# A minibinder for a Flavobacterium response regulator

Our target is a two-component response regulator from Flavobacterium.

Target sequence: MIIDDNEIDIFIASHVMLKHSFAENIIKYTDPKEALNYLIINQDDTTALPEVILLDIMMPLMNGFEFMENYEQLNNKIKKHCKVFIVSSTIDKEDLQRAEDDINVVGFQVKPIDHKFINSIS

Starting binder, 82 residues: SMTLEELKEMYEELAEEAKSIIEEKKFGEENEEELRILDAHIRSIVEQIEIVIENIDDPDDLQELENLIKRLKAIVEILKDQ

The two are predicted to dock like this:
């Protein structure tokens, strides 16, 4: 799953994931509230849940950290199934620290994602 | 001289153009003129980046420019994969 308000960044990430055979199906959201609703609706059905979530920080309606506050309220089944990676255009020490402090966040990556990132999480 | 923000806007327009061309190709619609125009835009943005990079003193702005270069390379790689 890719959650990013920038359609170009979704396009790049999708291409890299498909090119390296990392994913067969990619769920894409430009609106983090819609992505959260999908997870809420499907939190008891692991076959509908993504294995990997790429979550952008800088989103106008709900930033990536606000998304994670709502994600924390979901059941433990989804939190064990989904691997959340926070993605950012730049390295910010405060954002990196917030990502590292969140138990539900597996890693932090600077956009655009590349082959090295895909290999590191494969 | 072009600002870093103007350069980001130029990239976004170029990336939308590239995305549109790639999507048209998926439906069997290729246009050589569009590809030539896109190639000219790619060369123009590279030239502007080279000018801007020489005038950047702020480490944060340099990091943003380096990220923009990576984004441009990602778009070019996608085009080559077509």
């Amino acid at each position: 799953m890719i959650i990013d308000d920038n359609e170009i960044d979704i396009f790049i990430a999708s291409h890299v994931m498909l090119k390296h055979s990392f994913a067969e199906n990619i769920i894409k959201y430009t609106d983090p509230k819609e992505a959260l609703n999908y997870l809420i609706i499907n939190q008891d059905d692991t076959t509908a849940l993504p294995e990997v979530i790429l979550l952008d920080i800088m989103m106008p309606l709900m930033n990536g950290f606000e998304f994670m506050e709502n994600y924390e309220q979901l059941n433990n089944k989804i939190k064990k199934h989904c691997k959340v990676f926070i993605v950012s255009s730049t390295i910010d020490k405060e954002d990196l620290q917030r990502a590292e402090d969140d138990i539900n966040v597996v890693g932090f990556q600077v956009k655009p994602i590349d082959h090295k990132f895909i290999n590191s999480i494969s | 001289s072009m600002t870093l923000e103007e350069l980001k806007e130029m990239y976004e327009e170029l990336a939308e153009e590239a995305k549109s061309i790639i999507e048209e190709k998926k439906f069997g619609e290729e246009n050589e003129e569009e590809l030539r125009i896109l190639d000219a835009h790619i060369r123009s943005i590279v030239e502007q980046i080279e000018i801007v990079i020489e005038n950047i003193d702020d480490p944060d702005d340099l990091q943003e420019l380096e990220n923009l270069i990576k984004r441009l390379k990602a778009i070019v790689e996608i085009l080559k994969d077509q």

Every structure and effect described here comes from computational prediction, not measurement.

## Helix 3 and the surface around target I12 and P112

We begin with A15→M/I75→S/E77→R, and predicted binding worsens. In the starting design, binder A15 rests against target I8, binder I75 meets target I12, and binder E77 forms a salt bridge with target K19. The variant cannot be placed reliably. Lost hydrophobic contact, charge reversal or crowding could each be responsible.

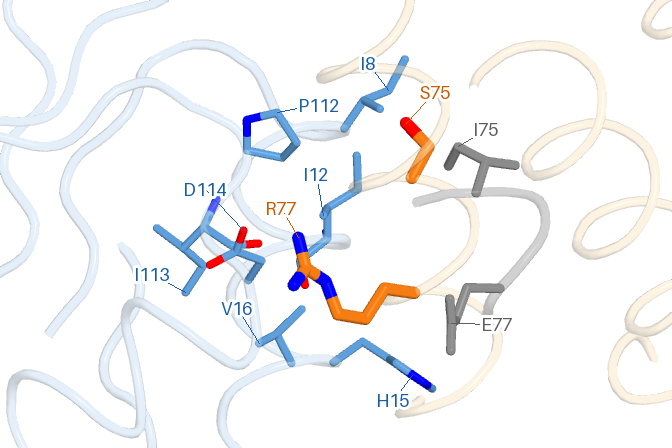
I75→S and E77→R laid onto the earlier pose near target I12, H15 and V16, with old side chains gray, new ones orange and target residues blue. Here and below, any dashes link polar atoms that lie close in one sampled model; the text goes by what most predictions agree on, which may be fewer bonds.

Next comes R71→E/E77→A/D81→H; relative to the starting design, modelled binding deteriorates. Binder R71 pairs with target D9, while binder E77 and D81 both pair with target K19. The swaps remove all these charge pairings, a plausible cost, although no dependable pose emerges to confirm it.

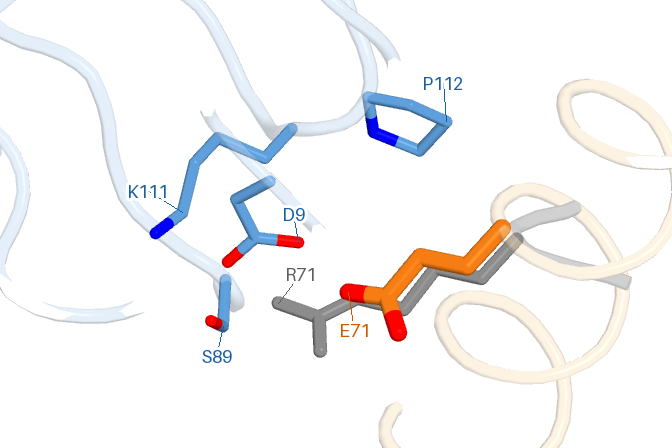
R71→E laid onto the earlier pose, beside target D9, S89, K111 and P112.

When I45→L/R71→S is introduced, predicted binding improves, and this variant becomes the incumbent. Binder position 45, on helix 2, stays clear of the target. Arginine 71 offered that salt bridge and a hydrogen bond to target S89, but also sat near the positive target K111. Serine merely grazes target I12 and P112. Relief of repulsion may help, though we cannot separate the swaps. Either way, the salt bridge appears dispensable.

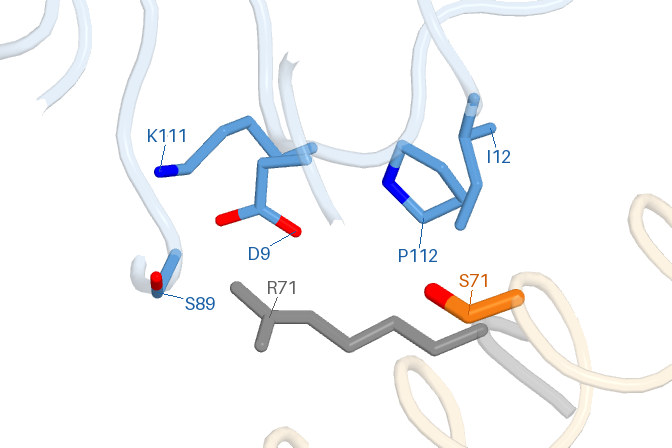
R71→S among target D9, I12, S89, K111 and P112.

In the A74→L variant, predicted recognition of the target is far better than in the incumbent, so we keep it. Here one swap earns the credit. Alanine hardly reaches target I12, whereas leucine settles against target I12, P112 and D114. The larger hydrophobic side chain presumably fills space that alanine leaves empty. Binder E77 also gains a hydrogen bond to target H115.

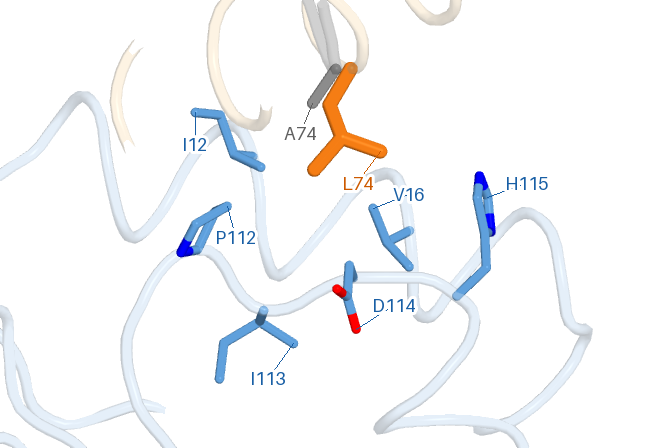
A74→L with target I12, V16, P112, D114 and H115.

## Helix 1 and its neighbors on helix 3

For K19→L/N67→V/I78→M, predicted affinity falls far below the incumbent's. Binder K19 loses its salt bridge to target E7. Binder N67 hydrogen-bonds to the backbone of target S89 and K111, which valine can only lean against. Methionine 78 adds contact with target I12, but binder E77 lets go of target K19 and H115. The greasier contacts seem not to repay the polar ones lost.

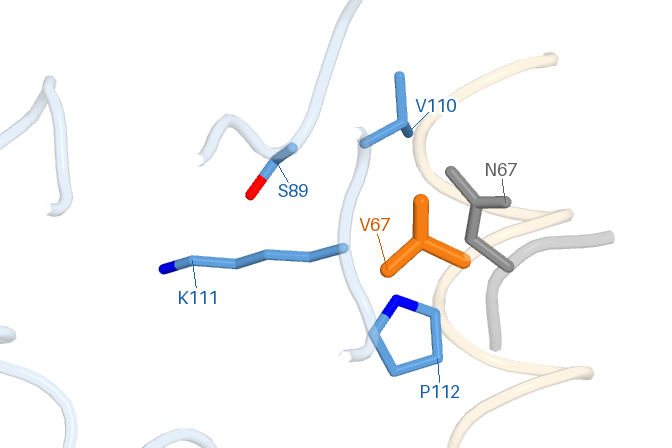
N67→V beside target S89, V110, K111 and P112.

Modelled binding with A18→E/K70→R worsens sharply. Binder A18 just brushes target F11, and binder K70 lies along target P112. A charge beside an aromatic ring might be unwelcome, as might arginine's broader tip, but the variant's placement is too uncertain to say.

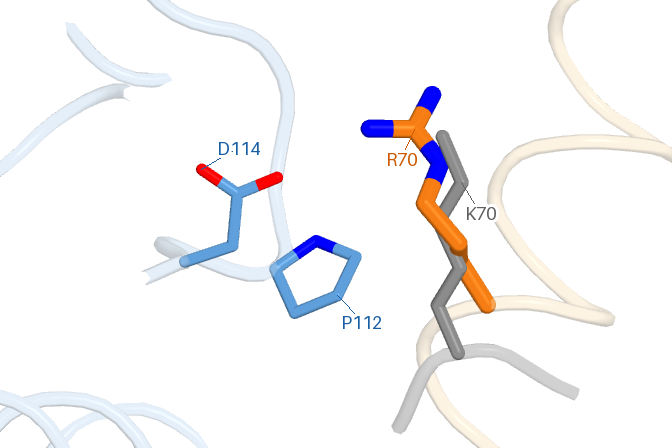
K70→R near target P112 and D114.

Now take E16→M/I22→V/I37→T: predicted binding improves, and we carry all three swaps forward. Binder E16 only skims target I8, while methionine makes a real contact, as does the nearby binder E12. Valine 22 still meets target F11, and binder position 37 stays off the interface. A better hydrophobic partner for I8 is a reasonable explanation, though untested alone.

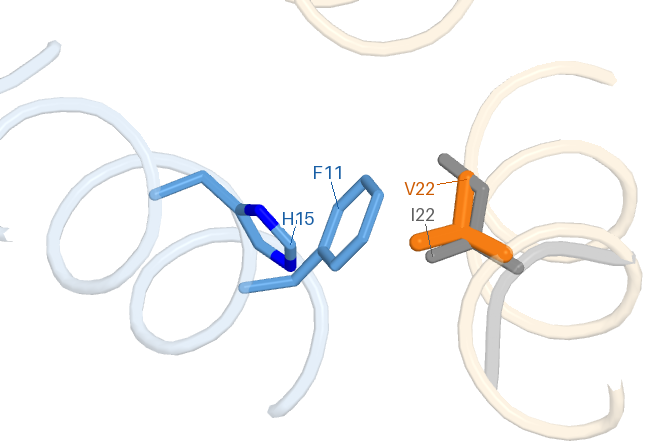
I22→V next to target F11 and H15.

When E12→M/I75→A enters the incumbent, predicted binding is greatly weakened. Binder E12 contacts target I8, and binder I75 contacts target I12; after the swaps, no trustworthy complex emerges. Both variants that shrink I75 fare badly, suggesting that its bulk matters, but each carries other swaps.

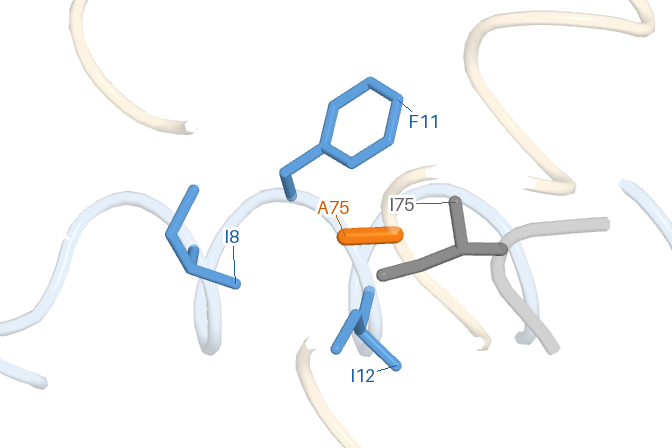
I75→A facing target I8, F11 and I12.

## The target loops at S89 and K111

In the E64→D variant, predicted recognition about equals the incumbent's, and we keep glutamate. Binder E64 has no lasting target contact, and the shorter aspartate only grazes target T90. This looks like a peripheral position where either acid will do.

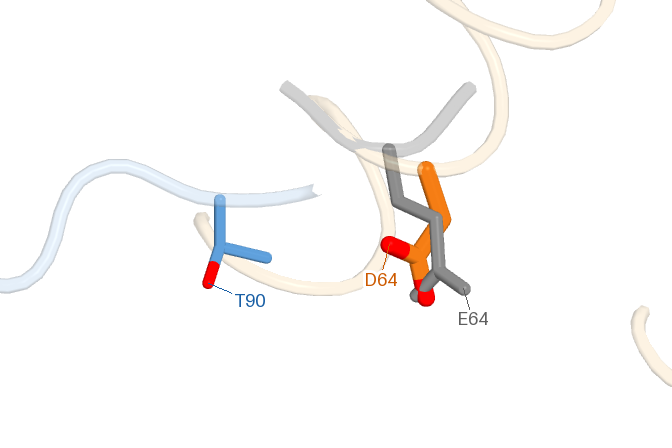
E64→D near target T90.

For Y11→H/N67→D, computed affinity is greatly diminished. Binder Y11 touches target I8, and histidine does not. Aspartate 67 loses the hydrogen bonds to the target's S89 and K111 backbone; it resembles asparagine in shape, but is charged and cannot donate a hydrogen bond. Binder K70 gains a salt bridge to target D114, while binder E77 loses its own to target K19. Either swap could be the costly one.

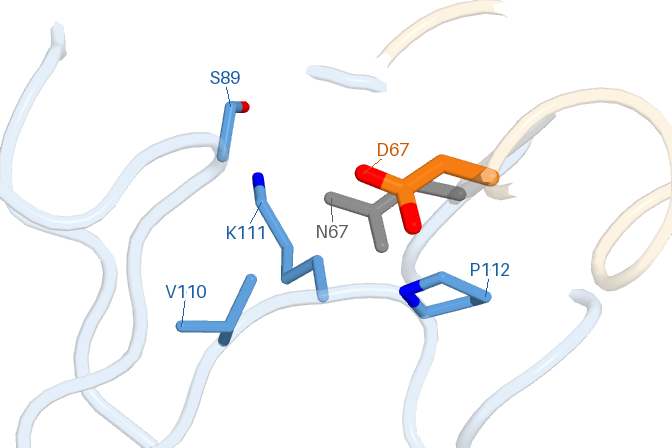
N67→D beside target S89, K111 and P112.

Predicted binding with E64→D/N67→G holds, and the incumbent stays. Aspartate 64 again skims target T90. Glycine gives up asparagine's hydrogen bonds and scarcely reaches target P112. Since E64→D alone is neutral, those bonds appear unnecessary. If valine and aspartate do harm here, an unsuitable side chain is a likelier cause than a missing bond.

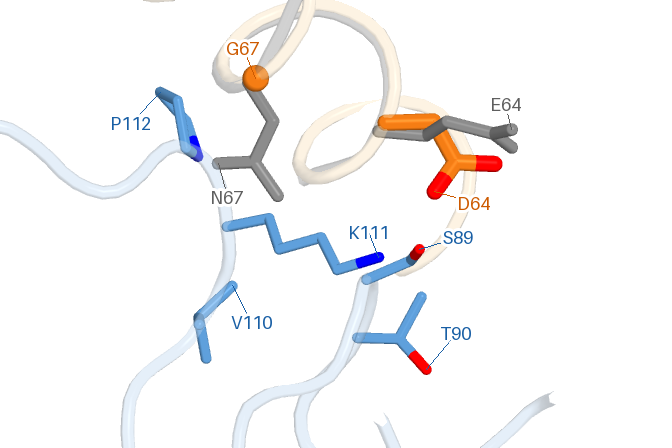
N67→G and E64→D with target S89, T90, K111 and P112.

On to A18→L/N67→R/L74→S, where modelled binding deteriorates badly. The variant has no reliable docking arrangement. Binder L74, which by now touches target I12, V16, P112 and D114, is the natural suspect, given its advantage over alanine. Yet arginine 67 could also repel target K111, and leucine 18 could crowd target F11.

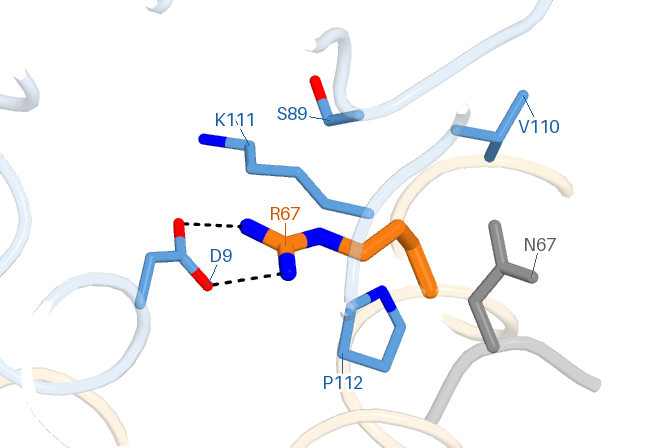
N67→R near target D9, S89, K111 and P112.

When E12→W/N67→S is introduced, predicted binding is essentially unchanged, so neither swap is kept. Tryptophan contacts target I8, as glutamate does, with no evident reward for its size. Serine retains the hydrogen bond to the target's K111 backbone but drops the one to S89. Again, a small neutral residue seems acceptable at binder position 67.

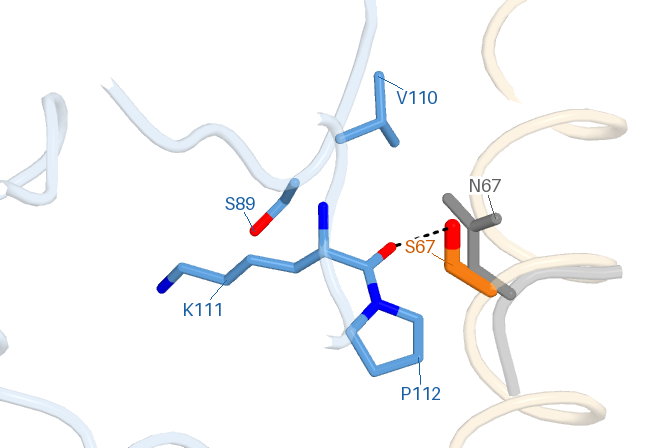
N67→S with target S89, V110, K111 and P112.

## The flanks at target H15, E7 and T90

In the I21→L/K26→E/L68→N variant, predicted recognition is better, giving us a new incumbent. Binder positions 21 and 68 make no sustained target contact before or after. Neither does binder K26, but glutamate there hydrogen-bonds to target H15, a natural partner for a carboxylate. Binder Q63 also meets target T90, while binder Y11 and E12 leave target I8 and binder N67 releases target K111. The new hydrogen bond may drive the gain, but indirect effects remain possible.

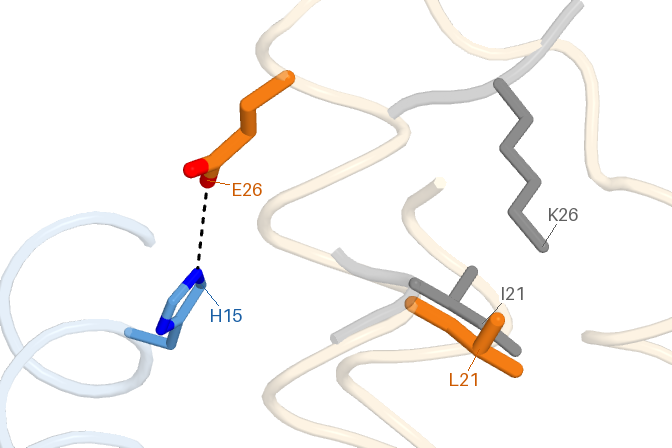
K26→E and I21→L, with the old binder laid onto the new pose, and target H15.

For A15→L/K19→H/Q63→E, expected affinity drops steeply, and the complex cannot be modelled with confidence. In the incumbent, binder A15 sits against target I8, binder K19 touches target F11 and pairs with target E7, and binder Q63 touches target T90. Leucine may be too large, echoing the earlier methionine at 15, and shorter, mostly neutral histidine is a poor substitute in a salt bridge.

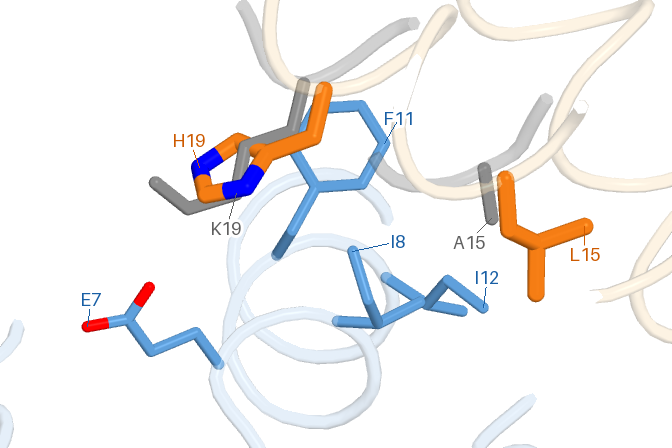
K19→H and A15→L near target E7, I8, F11 and I12.

Predicted binding with V22→M/Q63→Y/K70→I worsens greatly. Methionine 22 keeps contact with target F11, and isoleucine 70 with target P112. Tyrosine 63 even adds a hydrogen bond to the target's S89 backbone. Binder K19 loses some contact with target E7, but other contacts appear, and these changes do not explain so large a decline.

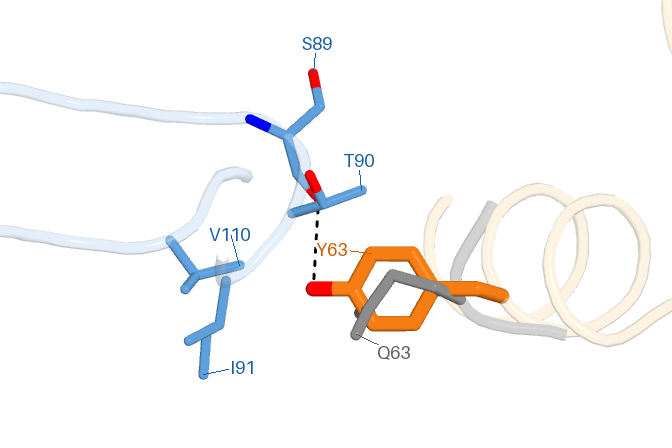
Q63→Y among target S89, T90, I91 and V110.

## What this target wants

The best design carries E16→M, I21→L, I22→V, K26→E, I37→T, I45→L, L68→N, R71→S and A74→L. It is predicted to bind far better than the start, with a confidently modelled interface.

Final sequence: SMTLEELKEMYEELAMEAKSLVEEKEFGEENEEELRTLDAHIRSLVEQIEIVIENIDDPDDLQELENNIKSLKLIVEILKDQ

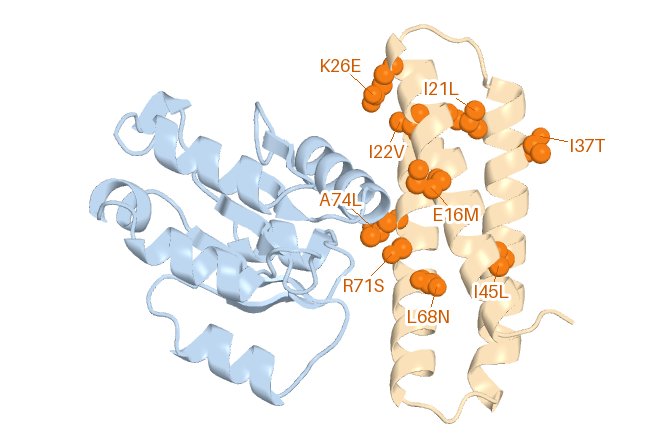
The whole final complex, with the target pale blue, the binder pale orange and side chains that differ from the start as orange spheres.

The predictions favor a hydrophobic center supplied by binder helices 1 and 3. The clearest evidence is for leucine at 74, against target I12, P112 and D114. Around it, binder I75 covers target I12, binder I78 and V22 meet target F11, and binder A15 and M16 meet target I8.

At the rim, they favor complementary polar groups: binder K19 for target E7, and binder acids E26, E77 and D81 for target H15, H115 and K19, respectively. Binder K70 lies on target P112, and neither variant replacing it fares well. Position 67 accepts asparagine, serine or glycine, and serine suffices at 71.

The predictions caution against shrinking binder residues 74 or 75, enlarging 15 or 18, removing the charges at 19 or 77, or putting valine or a charged residue at 67. Most of these warnings come from combined swaps, so treat them as leads to test one at a time.